Binder design against the major type 1 fimbrial subunit of Pseudomonas

This site on the Pseudomonas major type 1 subunit fimbrin (pilin) is a groove between two exposed strand edges. A binder has to satisfy backbone hydrogen bonds on both sides while fitting its side chains into and around the cleft.

Target sequence: MKKLLAIVLLASSSSAVFAAPDAQINITGKVIEGTCTIDGTGTGTKQIDVPLNSVMASAFTAPGAIDNGRKSFDIKLTNCPDATTTLKWDASANVDGATGTLKNTASGTNAQVQLFKSDGTTPVNLASDPGVSFTGTSQTFTYVAKYYAKTTPVTGGALSTYSYIYLTYQ

Starting design, an 80-residue minibinder: QKKKKKKRKIAFIYFYPPDSDSIAQMIKNFDQILADFAKLLYDLIDDPEEAEKQLEEFQESFEEFRKAGGKAFYLLRKSQ

Modelled complex:
């Protein structure tokens, strides 16, 4: 926090000069009040927990996502400002760039997690998520998390991974 | 003219099966997760007081999860 403030202060020394009588500089903007409240599946916290169902390693018979152990989850947005709100998944943390899936952060299984849109079949490619936008004071987005085998066999073990979403307003 | 974006909100999403080893490793990784989230907040949020507020909210949420032992806290929140 403190070092960011010092860096910002050193950069501002430019001046602007306006000379032409036919030139007009229009400055427009929007002051946005507040941000959405983000409730995962019920608590109003900024942390959303998605407890997958357990699966046997034998359920992974080929590379790809499996339906066994999948979990549907919501991201509920309320109290959103009068703006266009964009929800975007982070493209870097734990993201496997080749598959667009989430790598395991635990020492355990070589399984990964793949995210899908609410239909349960359209992948969210985390390496290149363009985001989704809406207007209004509330919106719910539904996703499906599935186990994913990048390679087989899949070994059993602990799995823990995470991602971020960003909300921006325009 | 393009309007500058001045506010962001960031949410953290965990994915884990509800077995004790997976939960224990998630809790064990918290200090690193917290450090990474703090860096993200200070990099993306212009107002350092707002960044600190969001970081404190995240820490409080995770502490509630940790005190409940993961499994018990999570089971109580099951129908979210």
């Amino acid at each position: 926090m403190k070092k960011l403030l010092a860096i910002v202060l050193l950069a501002s020394s430019s001046s602007a000069v306006f000379a032409a009588p036919d030139a007009q500089i229009n400055i427009t903007g929007k002051v946005i009040e507040g941000t959405c409240t983000i409730d995962g599946t019920g608590t109003g916290t900024k942390q959303i927990d998605v407890p997958l169902n357990s699966v046997m390693a034998s359920a992974f018979t080929a590379p790809g996502a499996i339906d066994n152990g999948r979990k549907s989850f919501d991201i509920k947005l309320t109290n959103c400002p009068d703006a266009t709100t964009t929800l975007k998944w982070d493209a870097s943390a734990n993201v496997d760039g080749a598959t667009g899936t989430l790598k395991n952060t635990a020492s355990g299984t070589n399984a990964q997690v793949q995210l899908f849109k609410s239909d349960g079949t359209t992948p969210v490619n985390l390496a290149s998520d363009p985001g989704v936008s809406f207007t209004g004071t509330s919106q719910t987005f539904t996703y499906v998390a599935k186990y994913y085998a990048k390679t087989t066999p899949v070994t059993g073990g602990a799995l823990s991974t995470y991602s971020y979403i960003y909300l921006t307003y325009q | 003219q393009k309007k500058k974006k001045k506010k962001r909100k960031i949410a953290f999403i965990y994915f884990y099966p509800p077995d004790s080893d997976s939960i224990a490793q998630m809790i064990k990784n918290f200090d690193q997760i917290l450090a990474d989230f703090a860096k993200l907040l200070y990099d993306l949020i212009d107002d350092p007081e707002e960044a600190e507020k969001q970081l404190e909210e995240f820490q409080e949420s995770f502490e509630e999860f940790r005190k409940a032992g993961g499994k018990a806290f999570y089971l109580l929140r099951k129908s979210q």

The starting binder lays residues 9 to 16 in the groove as a strand, pairing with target K46 to L52 on one side and target T161 to L167 on the other. Two helices follow. All structures and binding outcomes here come from computation, and none has been measured. Each step mutates the incumbent, the best binder so far, and is compared with it.

1. F12M/Y14S/R77K ranks far worse than the starting design. Originally, binder F12 lies against target Y162 and Y164, binder Y14 rests on target Q47, and binder R77 only grazes target D49. The variant cannot be placed reliably, so a cost from losing the strand's aromatic rings is only an inference.

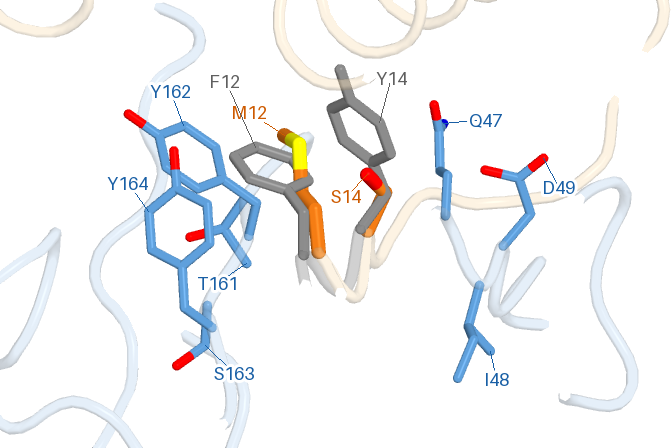
F12M/Y14S, with old side chains in gray, new ones in orange and target residues, including Q47, Y162 and Y164, in blue. Dashes in these pictures mark polar contacts in a single prediction; only those that persist from model to model count as bonds in the text.

2. K5R/F37M is predicted to be neutral and is not kept. Binder position 5 has no stable target contact with either side chain. In the first helix, F37 touches target Y164, whereas methionine meets target Y162. Trading one tyrosine contact for another may roughly balance out.

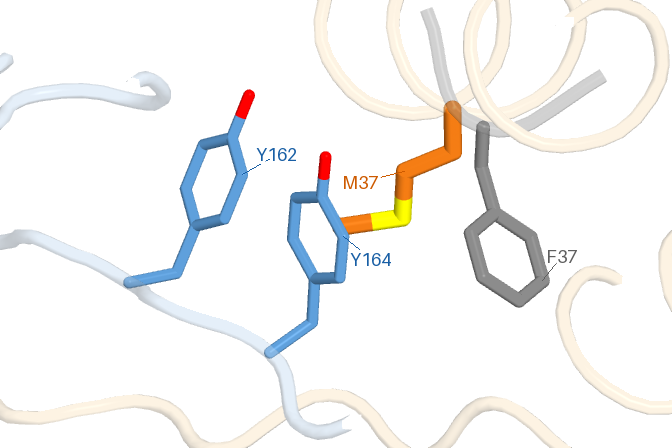
F37M beside target Y162 and Y164.

3. F12M/Y14S scores below the starting design. This repeats step 1 with R77 intact, and again no dependable binding mode emerges. The strand mutations together therefore suffice for a loss, perhaps by reducing contact with target Q47, Y162 and Y164, although their shares cannot be separated.

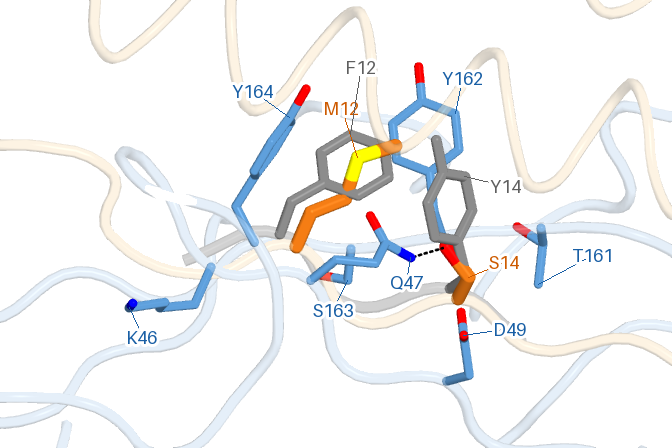
F12M/Y14S near target K46, Q47, Y162 and Y164.

4. F12P/Y14F ranks better and becomes the incumbent. Proline has no amide hydrogen, and binder position 12 loses its backbone hydrogen bond to target K46, but it still pairs with target I48 and fits against target Q47 and Y164. Binder F14 preserves the tyrosine's backbone pairing and its contact with target Q47, and also reaches target Y162. Nearby, binder I13 gains contact with target I75 and binder F15 with target W89, suggesting a better seated strand. Neither mutation can take sole credit.

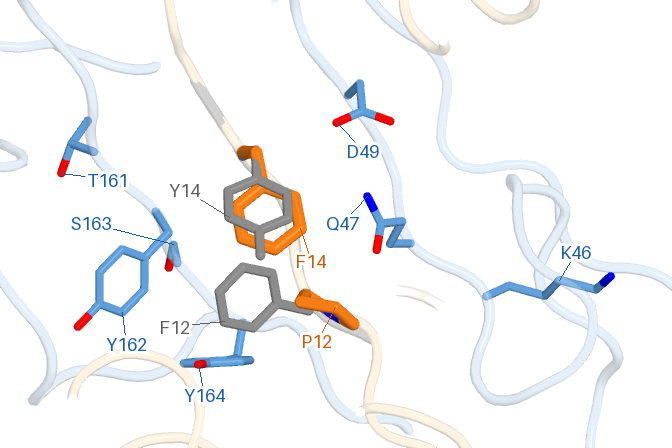
F12P/Y14F among target Q47, Y162 and Y164.

5. P12M/I13D is predicted to be strongly deleterious. The incumbent's I13 points into a hydrophobic pocket formed by target I48, F73, I75, W89 and I165. The variant has no reliable placement. Burying a carboxylate there would plausibly be costly, though the loss of proline may contribute.

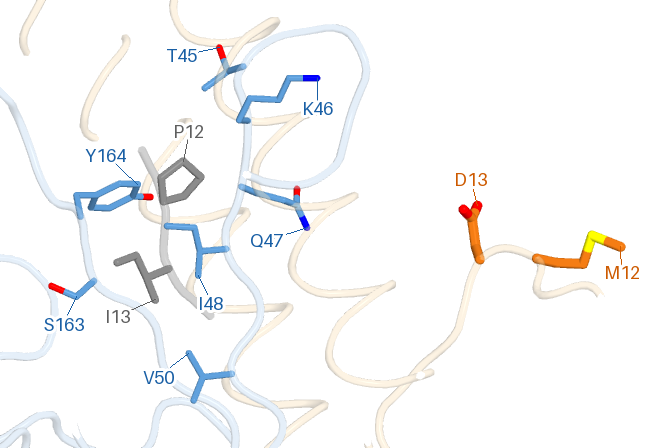
P12M/I13D laid onto the incumbent's pose, near target Q47, I48, V50 and Y164.

6. F14R/L76Y scores far below the incumbent. Binder F14 spans target Q47 and Y162, while binder L76, in the second helix, makes no lasting target contact. A flexible, charged arginine may replace the flat ring poorly, but the variant's position is too uncertain to show this or to exclude an effect of L76Y.

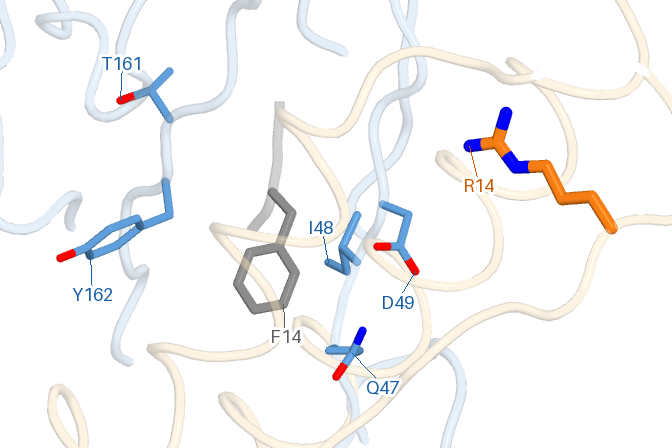
F14R laid onto the incumbent's pose, beside target Q47, D49 and Y162.

7. F65Y is predicted to improve binding and is carried forward. In the second helix, F65 only brushes target Q47 and D49, whereas the tyrosine contacts target T41. The gain belongs to this mutation alone, and the added hydroxyl plausibly suits the groove's polar rim. Its exact partner is less certain, since a later model has it hydrogen bonding to target D49.

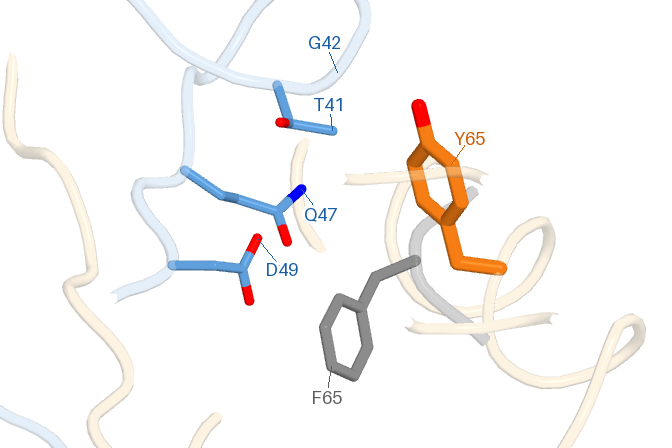
F65Y with target T41, G42, Q47 and D49.

8. I10L/F37A ranks worse. On the binder strand, L10 keeps the isoleucine's contact with target Y164 and adds target Y166. Binder A37 still touches target Y164 but loses its backbone hydrogen bond to that residue and its contact with target T45. These losses may matter, but other contacts appear, so the cause remains unclear.

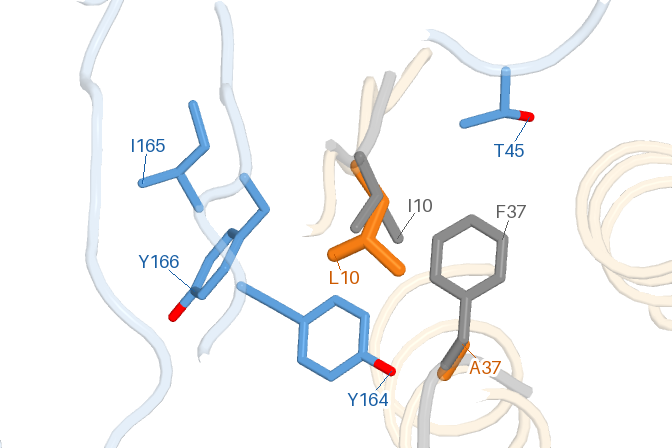
I10L/F37A near target T45, Y164 and Y166.

9. F14S/P18E/I33R is predicted to impair binding. Binder S14 retains backbone pairing with target I48 and V50 but gives up the ring's contacts with target Q47 and Y162. Binder E18 still touches target P51, and binder R33 keeps the isoleucine's contacts with target Y162 and Y164. The missing ring is the most visible explanation, though the new charges could also contribute.

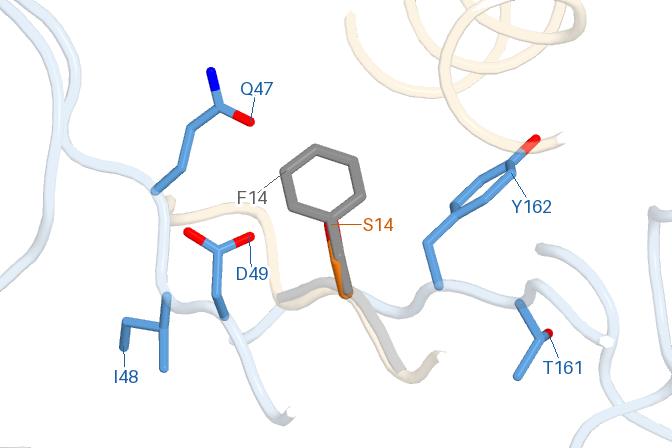
F14S beside target Q47, I48 and Y162.

10. With R8L/F37A/G70K the modelled interface improves, giving a new incumbent. Just before the strand, binder position 8 moves from target T168 to Y166, whose ring offers leucine a suitable nonpolar surface. Binder A37 loses target T45 but this time keeps its backbone hydrogen bond to target Y164. Binder position 70 has no persistent target contact before or after. F37A thus appears in both a loss and a gain, and no single mutation is isolated.

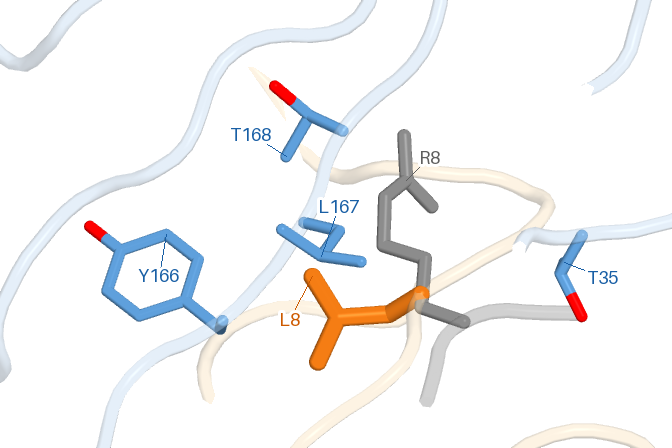
R8L near target Y166, L167 and T168.

11. K9Y/I13T ranks far worse. Binder K9 touches target T35, I38 and L167 and pairs with the backbone of the last, while tyrosine retains only target I38. Binder T13 stays in its pocket but no longer reaches target I165. A loosened strand end and a buried hydroxyl are both plausible costs.

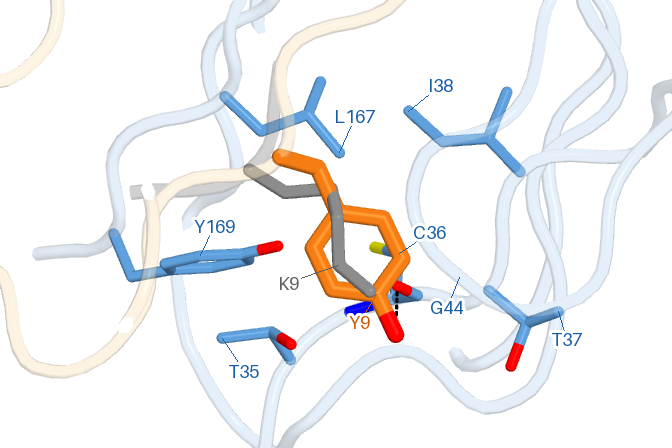
K9Y among target T35, I38, L167 and Y169.

12. A11I/F14S/S61D scores about level with the incumbent, which stays. Binder I11 keeps the alanine's contacts and adds target K46, Q47 and I48. Binder position 61 exchanges a hydrogen bond to the backbone of target T45 for a salt bridge with target K46. Binder S14 again loses target Q47 and Y162, a cost that the other mutations may offset.

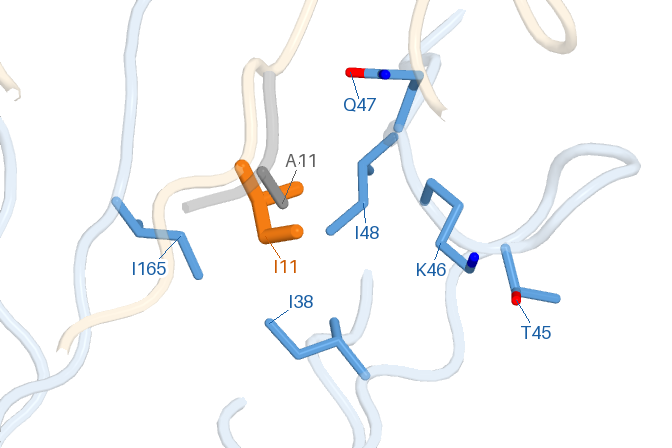
A11I with target I38, K46, Q47, I48 and I165.

13. I13K/F14Y/L44A is predicted to impair binding severely. The mutations put a charge at the pocket position, add a hydroxyl to the ring beside target Q47 and shorten the leucine resting on target Y166. No trustworthy complex results. Lysine is the likeliest cause, in line with steps 5 and 11, but it is not tested alone.

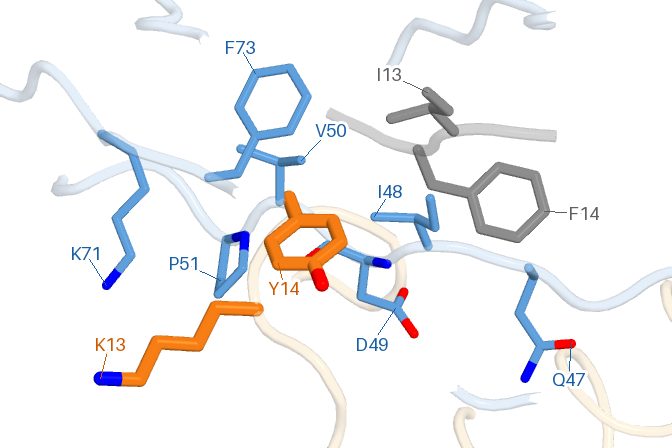
I13K/F14Y laid onto the incumbent's pose, near target Q47, I48, V50 and F73.

14. With I33A/E57D the modelled interface deteriorates. Binder A33 keeps its contacts with target Y162 and Y164, and binder D57 newly touches target G44 and T45, so the local contacts do not explain the decline. Elsewhere, binder D36 and L40 lose packing against target Y162 and Y164 respectively, which may reflect a shifted first helix.

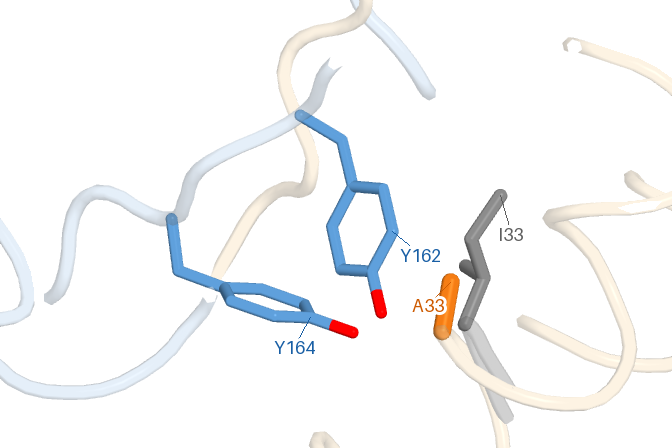
I33A beside target Y162 and Y164.

15. P18E/F30K/L44Y is predicted to be neutral and is set aside. Binder P18 skims target L52 and S54, whereas glutamate meets target P51. Binder Y44 keeps the leucine's contact with target Y166 and adds a hydrogen bond to it, while binder position 30 remains without a steady partner. Binder I10 loses target Y166, one of several shifts that may cancel any benefit.

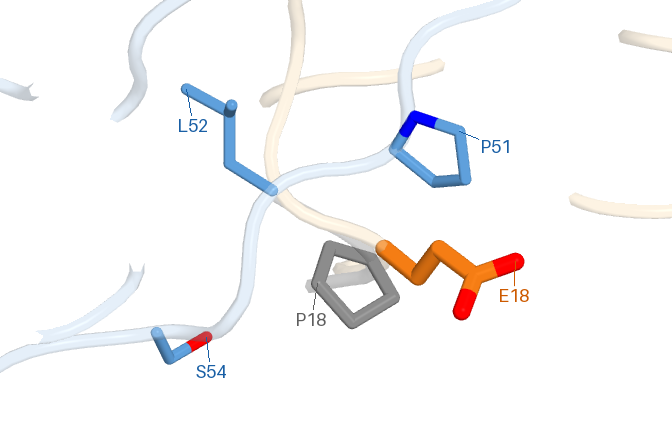
P18E near target P51, L52 and S54.

16. I10L/F14S/S20P scores far below the incumbent. Beforehand, binder I10 touches target Y166, binder F14 covers target Q47 and Y162, and binder S20 has no regular target contact. The variant's placement is unresolved. Losing the ring while introducing proline into the first helix could account for the result.

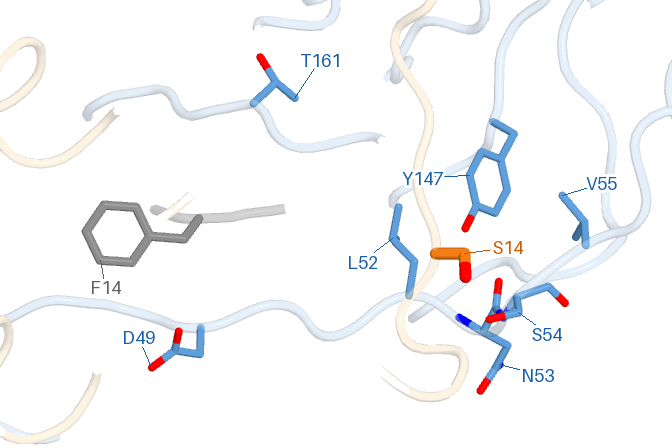
F14S laid onto the incumbent's pose, with target D49, L52, Y147 and T161.

The best design is the incumbent from step 10, which carries R8L/F12P/Y14F/F37A/F65Y/G70K. It ranks far better than the start, and its interface is modelled with confidence.

Final sequence: QKKKKKKLKIAPIFFYPPDSDSIAQMIKNFDQILADAAKLLYDLIDDPEEAEKQLEEFQESFEEYRKAGKKAFYLLRKSQ

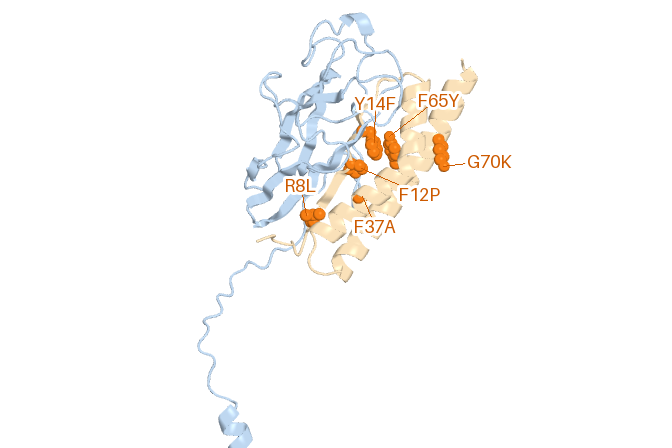
The whole final complex, with the target in pale blue, the binder in pale orange and side chains that differ from the start as orange spheres.

The predictions favor a binder strand paired along both edges of the groove, from K9 to Y16, with nonpolar side chains pointing inward. Binder A11 faces target I38 and I165, binder I13 fills the pocket at target I48, F73 and W89, and binder F15, never varied, sits among target V50, F73, L102, V113 and L115. On the strand's outer face, the favored pair is proline at 12 and phenylalanine at 14, against target Q47, Y162 and Y164.

Around the strand, the favored design covers target Y162, Y164 and Y166 with mostly nonpolar binder residues, including L8, I33, L40 and L44, while position 37 can be small. Tyrosine is preferred to phenylalanine at binder position 65, on the polar rim. The predictions argue against charged or polar residues at binder position 13, tyrosine at 9, and arginine or uncompensated serine at 14, although each of these warnings rests on mutations made in combination.